Scientist: A lone tryptophan sits among the charged side chains of a helical site on human cytochrome c oxidase assembly factor 8 (COA8).

The target sequence is APERGAERRDTAPSGVSRFCPPRKSCHDWIGPPDKYSNLRPVHFYIPENESPLEQKLRKLRQETQEWNQQFWANQNLTFSKEKEEFIHSRLKTKGLGLRTESGQKATLNAEEMADFYKEFLSKNFQKHMYYNRDWYKRNFAITFFMGKVALERIWNKLKQKQKKRSN

The starting antibody Fv is VH: EVQLVESGGGLVQPGRSLRLSCAASGFTFSSYGMNWVRQAPGKGLEWVSYISTSGGSTSYADSVQGRFTISRDNGKNSLYLQMNSLRAEDTALYFCAKDTEYGSWSFDYWGQGTMVTVSS VL: QSELTQPRSVSGSPGQSVTISCTGTSSNIGAGYDVHWYQQHPGKAPKLLISDNSNRPSGVPDRFSGSKSGNTASLTISGLQAEDEADYYCQSYDSSLDAYVFGTGTDVTVL

Co-folded model of the target and the binder:
Amino acid sequence: APERGAERRDTAPSGVSRFCPPRKSCHDWIGPPDKYSNLRPVHFYIPENESPLEQKLRKLRQETQEWNQQFWANQNLTFSKEKEEFIHSRLKTKGLGLRTESGQKATLNAEEMADFYKEFLSKNFQKHMYYNRDWYKRNFAITFFMGKVALERIWNKLKQKQKKRSN
Amino acid sequence: EVQLVESGGGLVQPGRSLRLSCAASGFTFSSYGMNWVRQAPGKGLEWVSYISTSGGSTSYADSVQGRFTISRDNGKNSLYLQMNSLRAEDTALYFCAKDTEYGSWSFDYWGQGTMVTVSS
Amino acid sequence: QSELTQPRSVSGSPGQSVTISCTGTSSNIGAGYDVHWYQQHPGKAPKLLISDNSNRPSGVPDRFSGSKSGNTASLTISGLQAEDEADYYCQSYDSSLDAYVFGTGTDVTVL
Repeated sequence: APERGAERRDTAPSGVSRFCPPRKSCHDWIGPPDKYSNLRPVHFYIPENESPLEQKLRKLRQETQEWNQQFWANQNLTFSKEKEEFIHSRLKTKGLGLRTESGQKATLNAEEMADFYKEFLSKNFQKHMYYNRDWYKRNFAITFFMGKVALERIWNKLKQKQKKRSN
Repeated sequence: EVQLVESGGGLVQPGRSLRLSCAASGFTFSSYGMNWVRQAPGKGLEWVSYISTSGGSTSYADSVQGRFTISRDNGKNSLYLQMNSLRAEDTALYFCAKDTEYGSWSFDYWGQGTMVTVSS
Repeated sequence: QSELTQPRSVSGSPGQSVTISCTGTSSNIGAGYDVHWYQQHPGKAPKLLISDNSNRPSGVPDRFSGSKSGNTASLTISGLQAEDEADYYCQSYDSSLDAYVFGTGTDVTVL
């Protein structure tokens, strides 16, 4: 099986280990690893008076999470399929069956499996380059909107101050 | 060059079903949300449906909710609209439209459209 | 009513400026949602002219400009040219409908 998804800073520093009721939570929270991508989903809080800008940020974060989960789920699936196909093809070329006499799946030696790993990495290099580019673009956009939301909140606090003063 | 090519339109009787397709090329299809937008003859534009990059999130205009289903196959760079229980008011030119990059949610590329006519 | 309101038609002579208004409600433009503008020539697909109220995508002439204030957005075409004769639509998001909404459309005629 392939390794877990490649979020390099996914040591759950913000990982949720304590119960927080979803319906009454005022914060985002992080769920357990997804079965296929091995990534931890974020469950986003929707404030009662969500502004248009806050909504854009939340949707962008949700869509980025979906995109990231799909990429790694597909990569993990592709890795598993191509590994099995490689093994079966090489066994067939050797005139060997897919299972040993004991009924266990037949395997290839380490040198033969190294050929698979090299081929897989080479085939998928460009795909991972595009993934990295899109990942950075998405995170820059998210950071930009987080800044805009922060400024909006400051502005709203100042407007409340002005309102109190004039009343 | 970004291209979106719709197909699957035609003449159908009310109550019947039709499936529209949109073939995408010239961009990383899986990185963008997709939409269907329709235009009745001589009328303006009406948003129909949205699907997120992975298909995990969808939304529909009230007029089609429960009857239409948007889907995508990122492996085939294709977007779909399954239209069930068609009505005369669904008669329109149906466009496939791509979301703009990150956070704008406007529609930067459109196909030429495929015509759906619902008539007895 | 969920459509954004636009004038039915607007006309001008070549070289003049024309402005198309797009008026919404407190659940869309008035709530602070961005406005986008599309140009549609007869028999053609719409083309994005302005995004996020005033942003001009690559390839759109600088004679097209957009603005938004309160419940109303505006598209201005400075130095009107014959090829600007088309239908123009605004678009925003409506929170009460949870849906994207288009304007009623404006037919621009070059005299």

How do they meet?

Colleague: Every structure and binding effect here is computed rather than measured. Numbering is sequential along each chain; residues marked heavy or light are the antibody's, the others the target's. Heavy CDR-H2 hydrogen-bonds to Glu63 and Glu66, heavy CDR-H3 reaches Lys137 and Arg138, and light Asp34 and Asp52 form salt bridges with Lys56.

Scientist: Which direction does predicted affinity move with heavy p.Ser57His and light p.Asp52Lys?

Colleague: Sharply downward, with no reliable pose. Heavy Ser57 only grazes Glu66, whereas light Asp52 pairs with Lys56. A lysine there plausibly turns attraction into repulsion, though neither replacement is tested alone.

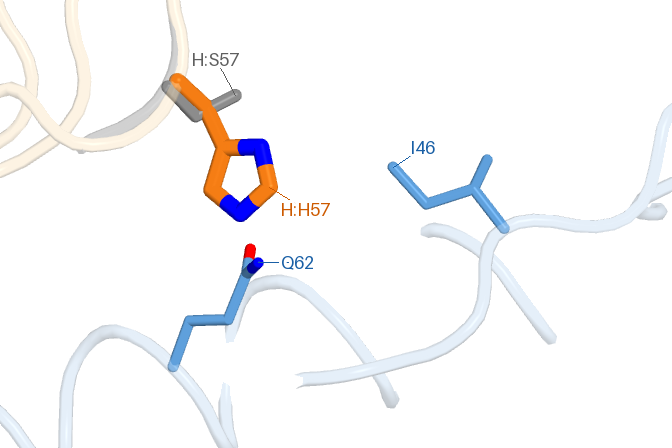
Heavy p.Ser57His near Ile46 and Gln62, old binder overlaid on the new pose, with the old side chain gray, the new orange and target residues blue. Each close-up shows one of several predicted models, with close polar atoms joined by dashes; the text goes by what most predictions agree on, which may be fewer bonds.

Scientist: What verdict would you give heavy p.Ser52His with p.Ser54Tyr?

Colleague: Very unfavourable; predicted binding falls steeply. Both CDR-H2 serines hydrogen-bond to Glu66, and heavy Ser54 nestles against Gln70. The variant has no dependable pose, perhaps because rings cannot fit where small hydroxyls do.

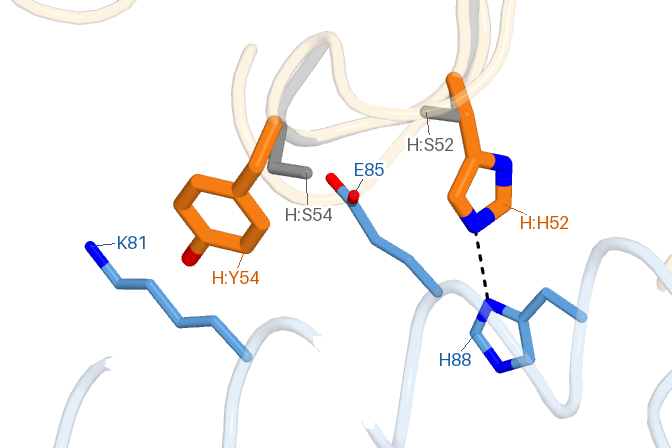
Heavy p.Ser52His and p.Ser54Tyr near Lys81, Glu85 and His88, old binder overlaid on the new pose.

Scientist: Is heavy p.Thr53Ser with p.Glu101Tyr an upgrade?

Colleague: Yes, a predicted upgrade, and both enter the running best. Heavy Ser53 hydrogen-bonds to Arg138, which the threonine only brushes, and heavy Ser57 gains a bond to Glu66. That may outweigh the losses: heavy Glu101's salt bridge to Lys137, heavy Asn74's bond to Gln70 and light Tyr93's packing against Gln55.

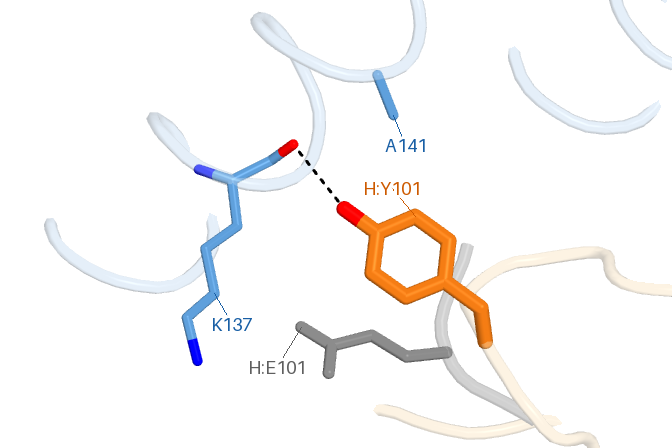
Heavy p.Glu101Tyr beside Lys137 and Ala141.

Scientist: Does heavy p.Tyr101Glu with p.Ser106Tyr help or hurt?

Colleague: It hurts modelled binding. The restored glutamate fails to recover its salt bridge, and heavy position 106 makes no lasting contact either way. Although some packing is gained, light Asp52 loses Lys56 and heavy Ser31 its backbone bond to Arg138.

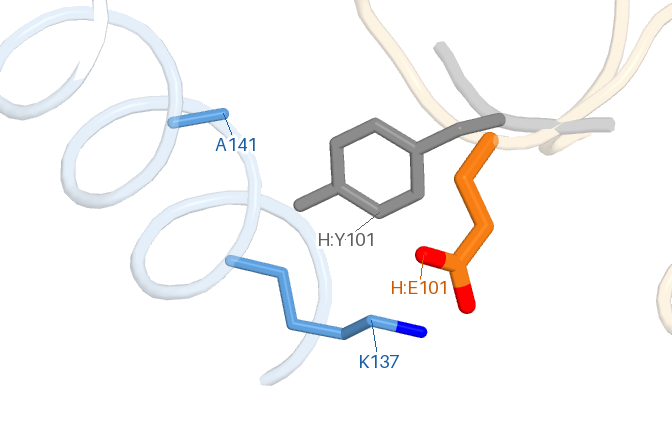
Heavy p.Tyr101Glu beside Lys137 and Ala141.

Scientist: Might the variant with heavy p.Tyr102Glu and light p.Asp98Met bind more poorly?

Colleague: Yes, far poorer binding is expected, with no trustworthy pose. Heavy Tyr102 lies against Lys137, while light Asp98 merely skims Ala1 and Lys59. Losing the ring may matter more, since lysine offers a hydrocarbon stem as well as a charge.

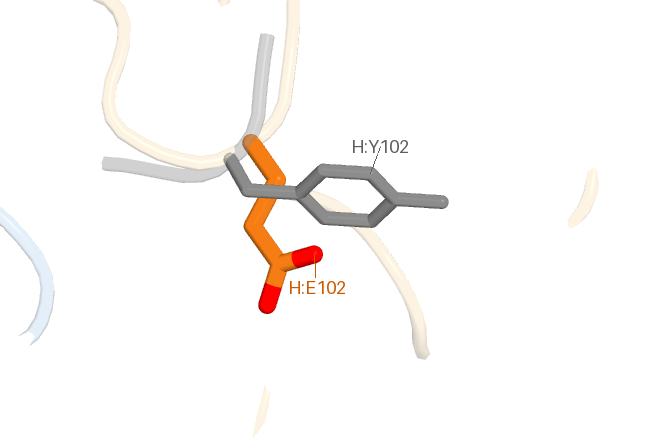
Heavy p.Tyr102Glu, old binder overlaid on the new pose, with no target residue close enough to draw.

Scientist: Which way does affinity go with heavy p.Ser31His and p.Trp105His?

Colleague: Far downward in the prediction, leaving the pose uncertain. Heavy Ser31 in CDR-H1 bonds to Asp134 and Arg138, and heavy Trp105 covers Gln55, Lys56 and Lys59. Histidine could be too bulky for the first role, too small for the second, or both.

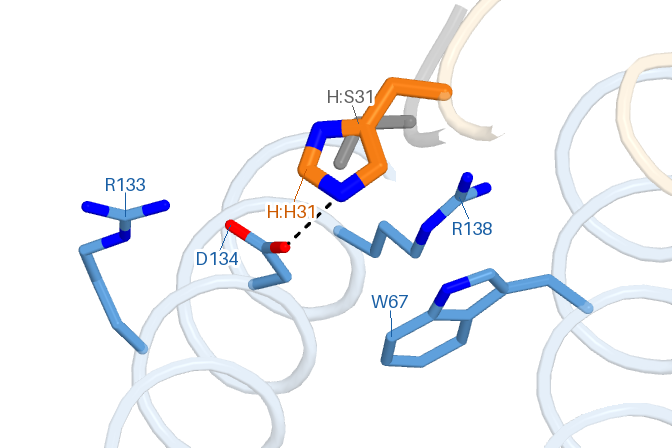
Heavy p.Ser31His among Trp67, Arg133, Asp134 and Arg138.

Scientist: What is your verdict on heavy p.Tyr50Trp with p.Tyr101Glu?

Colleague: Favourable; computed binding goes up, and both join the running best. Heavy Trp50 keeps the packing against Glu63 but drops the hydrogen bond. This time heavy Glu101 regains its Lys137 salt bridge, while heavy Tyr102 meets Leu60 and bonds to Arg138. The glutamate's value seems to depend on its neighbours.

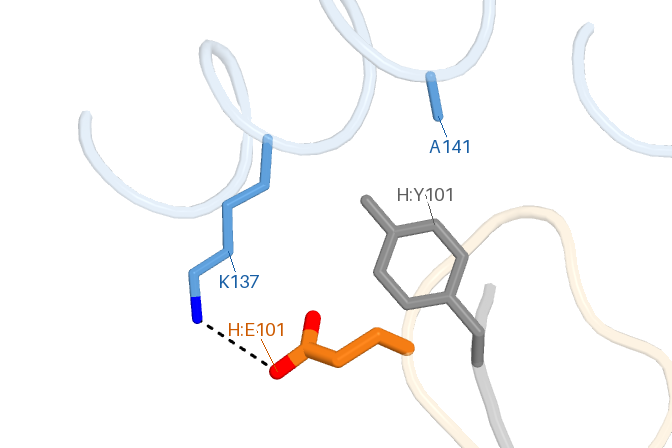
Heavy p.Tyr101Glu with Lys137 and Ala141.

Scientist: Is heavy p.Trp50Tyr with p.Ser53His an upgrade?

Colleague: No, a large predicted downgrade. Heavy Tyr50 bonds to Glu63 again, but heavy His53 trades the Arg138 bond for packing against Glu63 and Trp67. Heavy Ser57 and Tyr102 also lose hydrogen bonds, suggesting crowding.

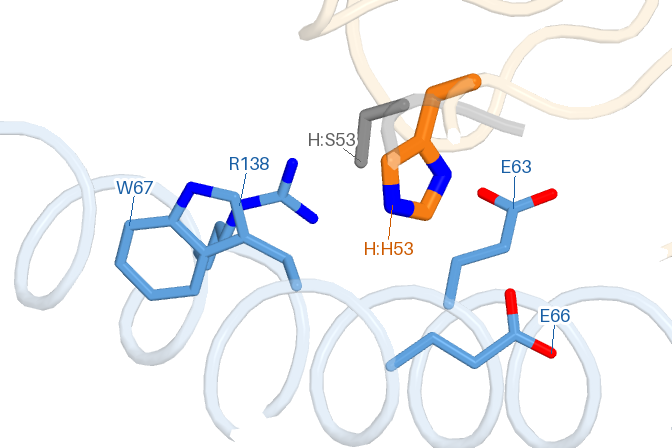
Heavy p.Ser53His among Glu63, Glu66, Trp67 and Arg138.

Scientist: Do heavy p.Trp50Tyr and p.Tyr102Phe with light p.Ala99Gly help or hurt?

Colleague: Neither, by prediction, so the running best stands. Heavy Tyr50 gains the Glu63 bond, while heavy Phe102 loses Leu60 and the Arg138 bond but still rests on Lys137 and Arg138. These changes may offset each other. Light position 99 stays disengaged.

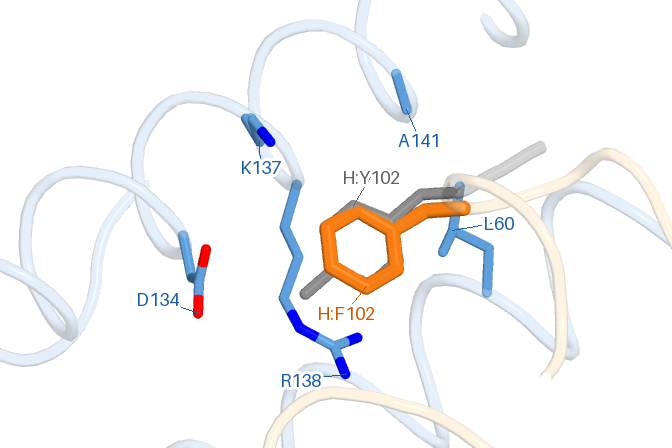
Heavy p.Tyr102Phe among Leu60, Asp134, Lys137, Arg138 and Ala141.

Scientist: Might heavy p.Trp50Tyr, p.Thr100Ser and p.Ser104Asp together weaken binding?

Colleague: Yes, slightly poorer binding is expected. Heavy Tyr50 adds its Glu63 bond, heavy position 100 holds no contact either way, and heavy Asp104 loses the serine's faint touch on Lys56. The contacts don't clearly explain the dip.

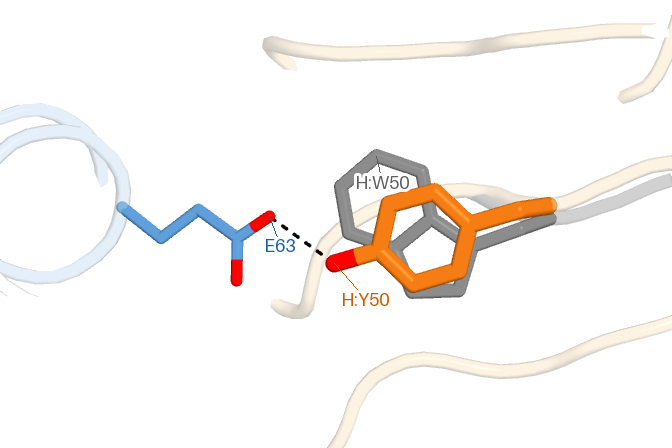
Heavy p.Trp50Tyr beside Glu63.

Scientist: Which direction does affinity move with heavy p.Tyr102Phe alone?

Colleague: Nowhere much; the prediction stays put, as does the running best. The Arg138 hydrogen bond goes, but the ring still lies against Leu60, Lys137 and Arg138. The hydroxyl therefore looks dispensable.

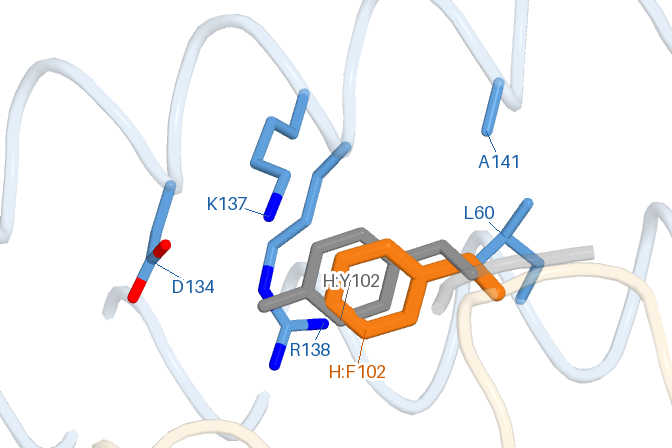
Heavy p.Tyr102Phe with Leu60, Asp134, Lys137, Arg138 and Ala141.

Scientist: What verdict does heavy p.Tyr102Phe with p.Ser106Ala get?

Colleague: Neutral; modelled binding is about flat, and neither is kept. The ring leaves Leu60 and loses its hydrogen bond, yet stays against Lys137 and Arg138. Neither serine nor alanine at heavy position 106 steadily engages the target.

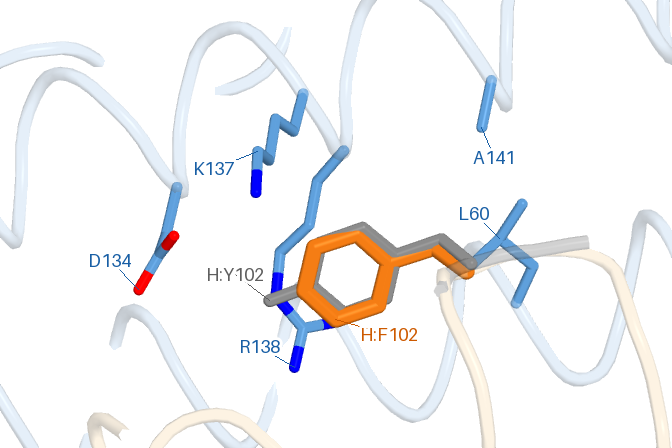
Heavy p.Tyr102Phe near Leu60, Asp134, Lys137, Arg138 and Ala141.

Scientist: Is heavy p.Trp50Tyr with p.Thr100Tyr an upgrade?

Colleague: Yes, a computed upgrade, and the new running best. Heavy Tyr50 recovers its Glu63 bond, but heavy Glu101 loses its salt bridge and heavy Tyr102 its Arg138 bond. Heavy Tyr100, like the threonine, has no stable target contact, so contacts don't explain the gain. Its ring might brace CDR-H3.

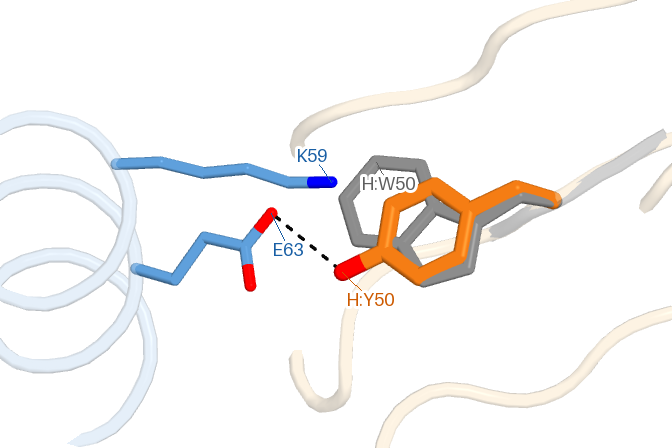
Heavy p.Trp50Tyr beside Lys59 and Glu63.

Scientist: Does heavy p.Tyr100Thr with light p.Gly32Asp help or hurt?

Colleague: It hurts predicted binding badly. The pose shifts, and heavy Ser54 loses its backbone bond to Gln70, although heavy Glu101 regains Lys137. Heavy position 100 stays disengaged, and light position 32 just brushes Pro52 either way. Removing the ring or the flexible glycine may reshape a loop.

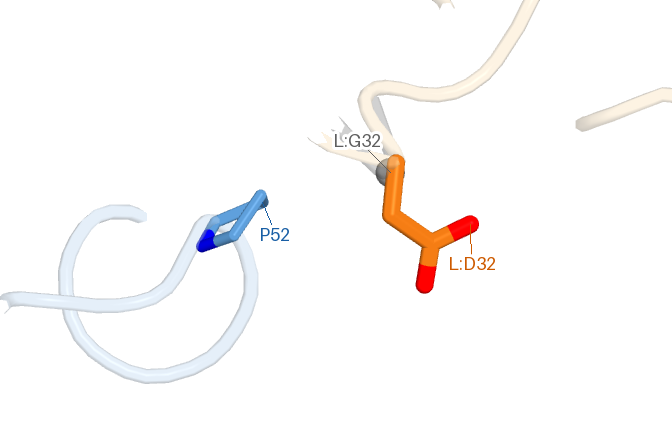
Light p.Gly32Asp beside Pro52.

Scientist: Might heavy p.Ser59Glu and p.Tyr100Phe with light p.Asp98Glu bind more poorly?

Colleague: No; similar binding is expected, and the running best is unchanged. None of these positions holds a target contact before or after. Whatever heavy Tyr100 contributes, phenylalanine may supply it too.

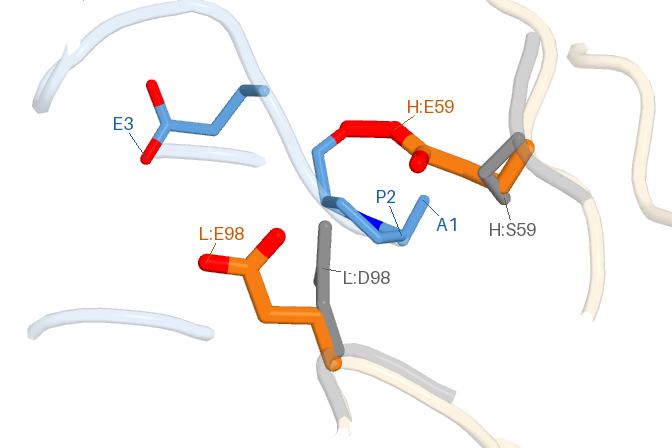
Light p.Asp98Glu and heavy p.Ser59Glu near Ala1, Pro2 and Glu3.

Scientist: Where does affinity move with heavy p.Tyr102Phe and p.Ser104Tyr?

Colleague: Slightly upward, as modelled, and both are kept. Heavy Tyr104 reaches Phe145, where the serine has no steady partner. Heavy Phe102 exchanges Leu60 for Asp134, while heavy Tyr32 and Glu101 engage Lys137. The aromatic pairing is a plausible source, since heavy p.Tyr102Phe alone is neutral in an earlier background.

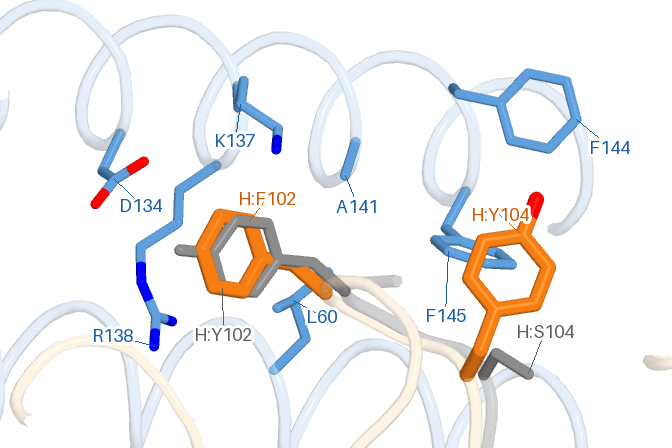
Heavy p.Tyr102Phe and p.Ser104Tyr among Leu60, Asp134, Lys137, Arg138, Ala141, Phe144 and Phe145.

Scientist: Which design is best overall?

Colleague: That one, with a confidently modelled interface and far better predicted binding than the start. It retains heavy p.Thr53Ser, p.Thr100Tyr, p.Tyr102Phe and p.Ser104Tyr.

Its sequence is VH: EVQLVESGGGLVQPGRSLRLSCAASGFTFSSYGMNWVRQAPGKGLEWVSYISSSGGSTSYADSVQGRFTISRDNGKNSLYLQMNSLRAEDTALYFCAKDYEFGYWSFDYWGQGTMVTVSS VL: QSELTQPRSVSGSPGQSVTISCTGTSSNIGAGYDVHWYQQHPGKAPKLLISDNSNRPSGVPDRFSGSKSGNTASLTISGLQAEDEADYYCQSYDSSLDAYVFGTGTDVTVL

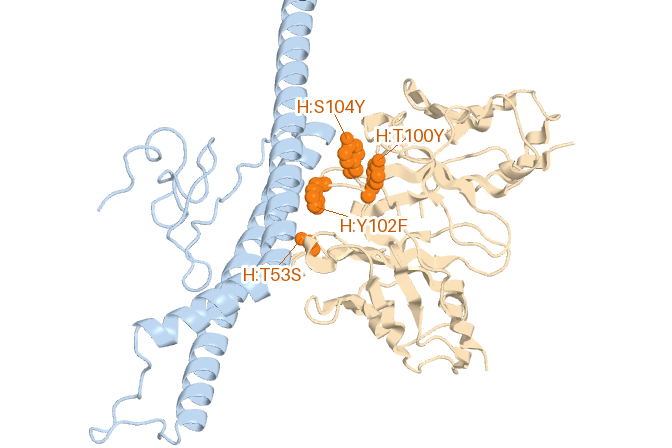
The whole final complex, target pale blue and binder pale orange, with side chains that differ from the start as orange spheres.

Scientist: So what does this target want from a binder?

Colleague: The predictions favour small hydroxyl side chains at heavy positions 31 and 52 to 54, facing Glu63, Glu66, Trp67, Gln70, Asp134 and Arg138. They favour rings at heavy 50 against Glu63, heavy 102 along Lys137 and Arg138, heavy 104 against Phe145, heavy 105 over Lys56 and Lys59, and light 33 on Pro52. A ring at heavy 100 may help indirectly. Acids meet the lysines: light Asp34 and Asp52 at Lys56 and, less consistently, heavy Glu101 at Lys137.

The cautions come from combined replacements, so individual blame is uncertain. Still, the predictions argue against enlarging those serines, losing the ring at heavy 102, shrinking heavy Trp105, putting an acid at light Gly32, or placing positive charge opposite Lys56.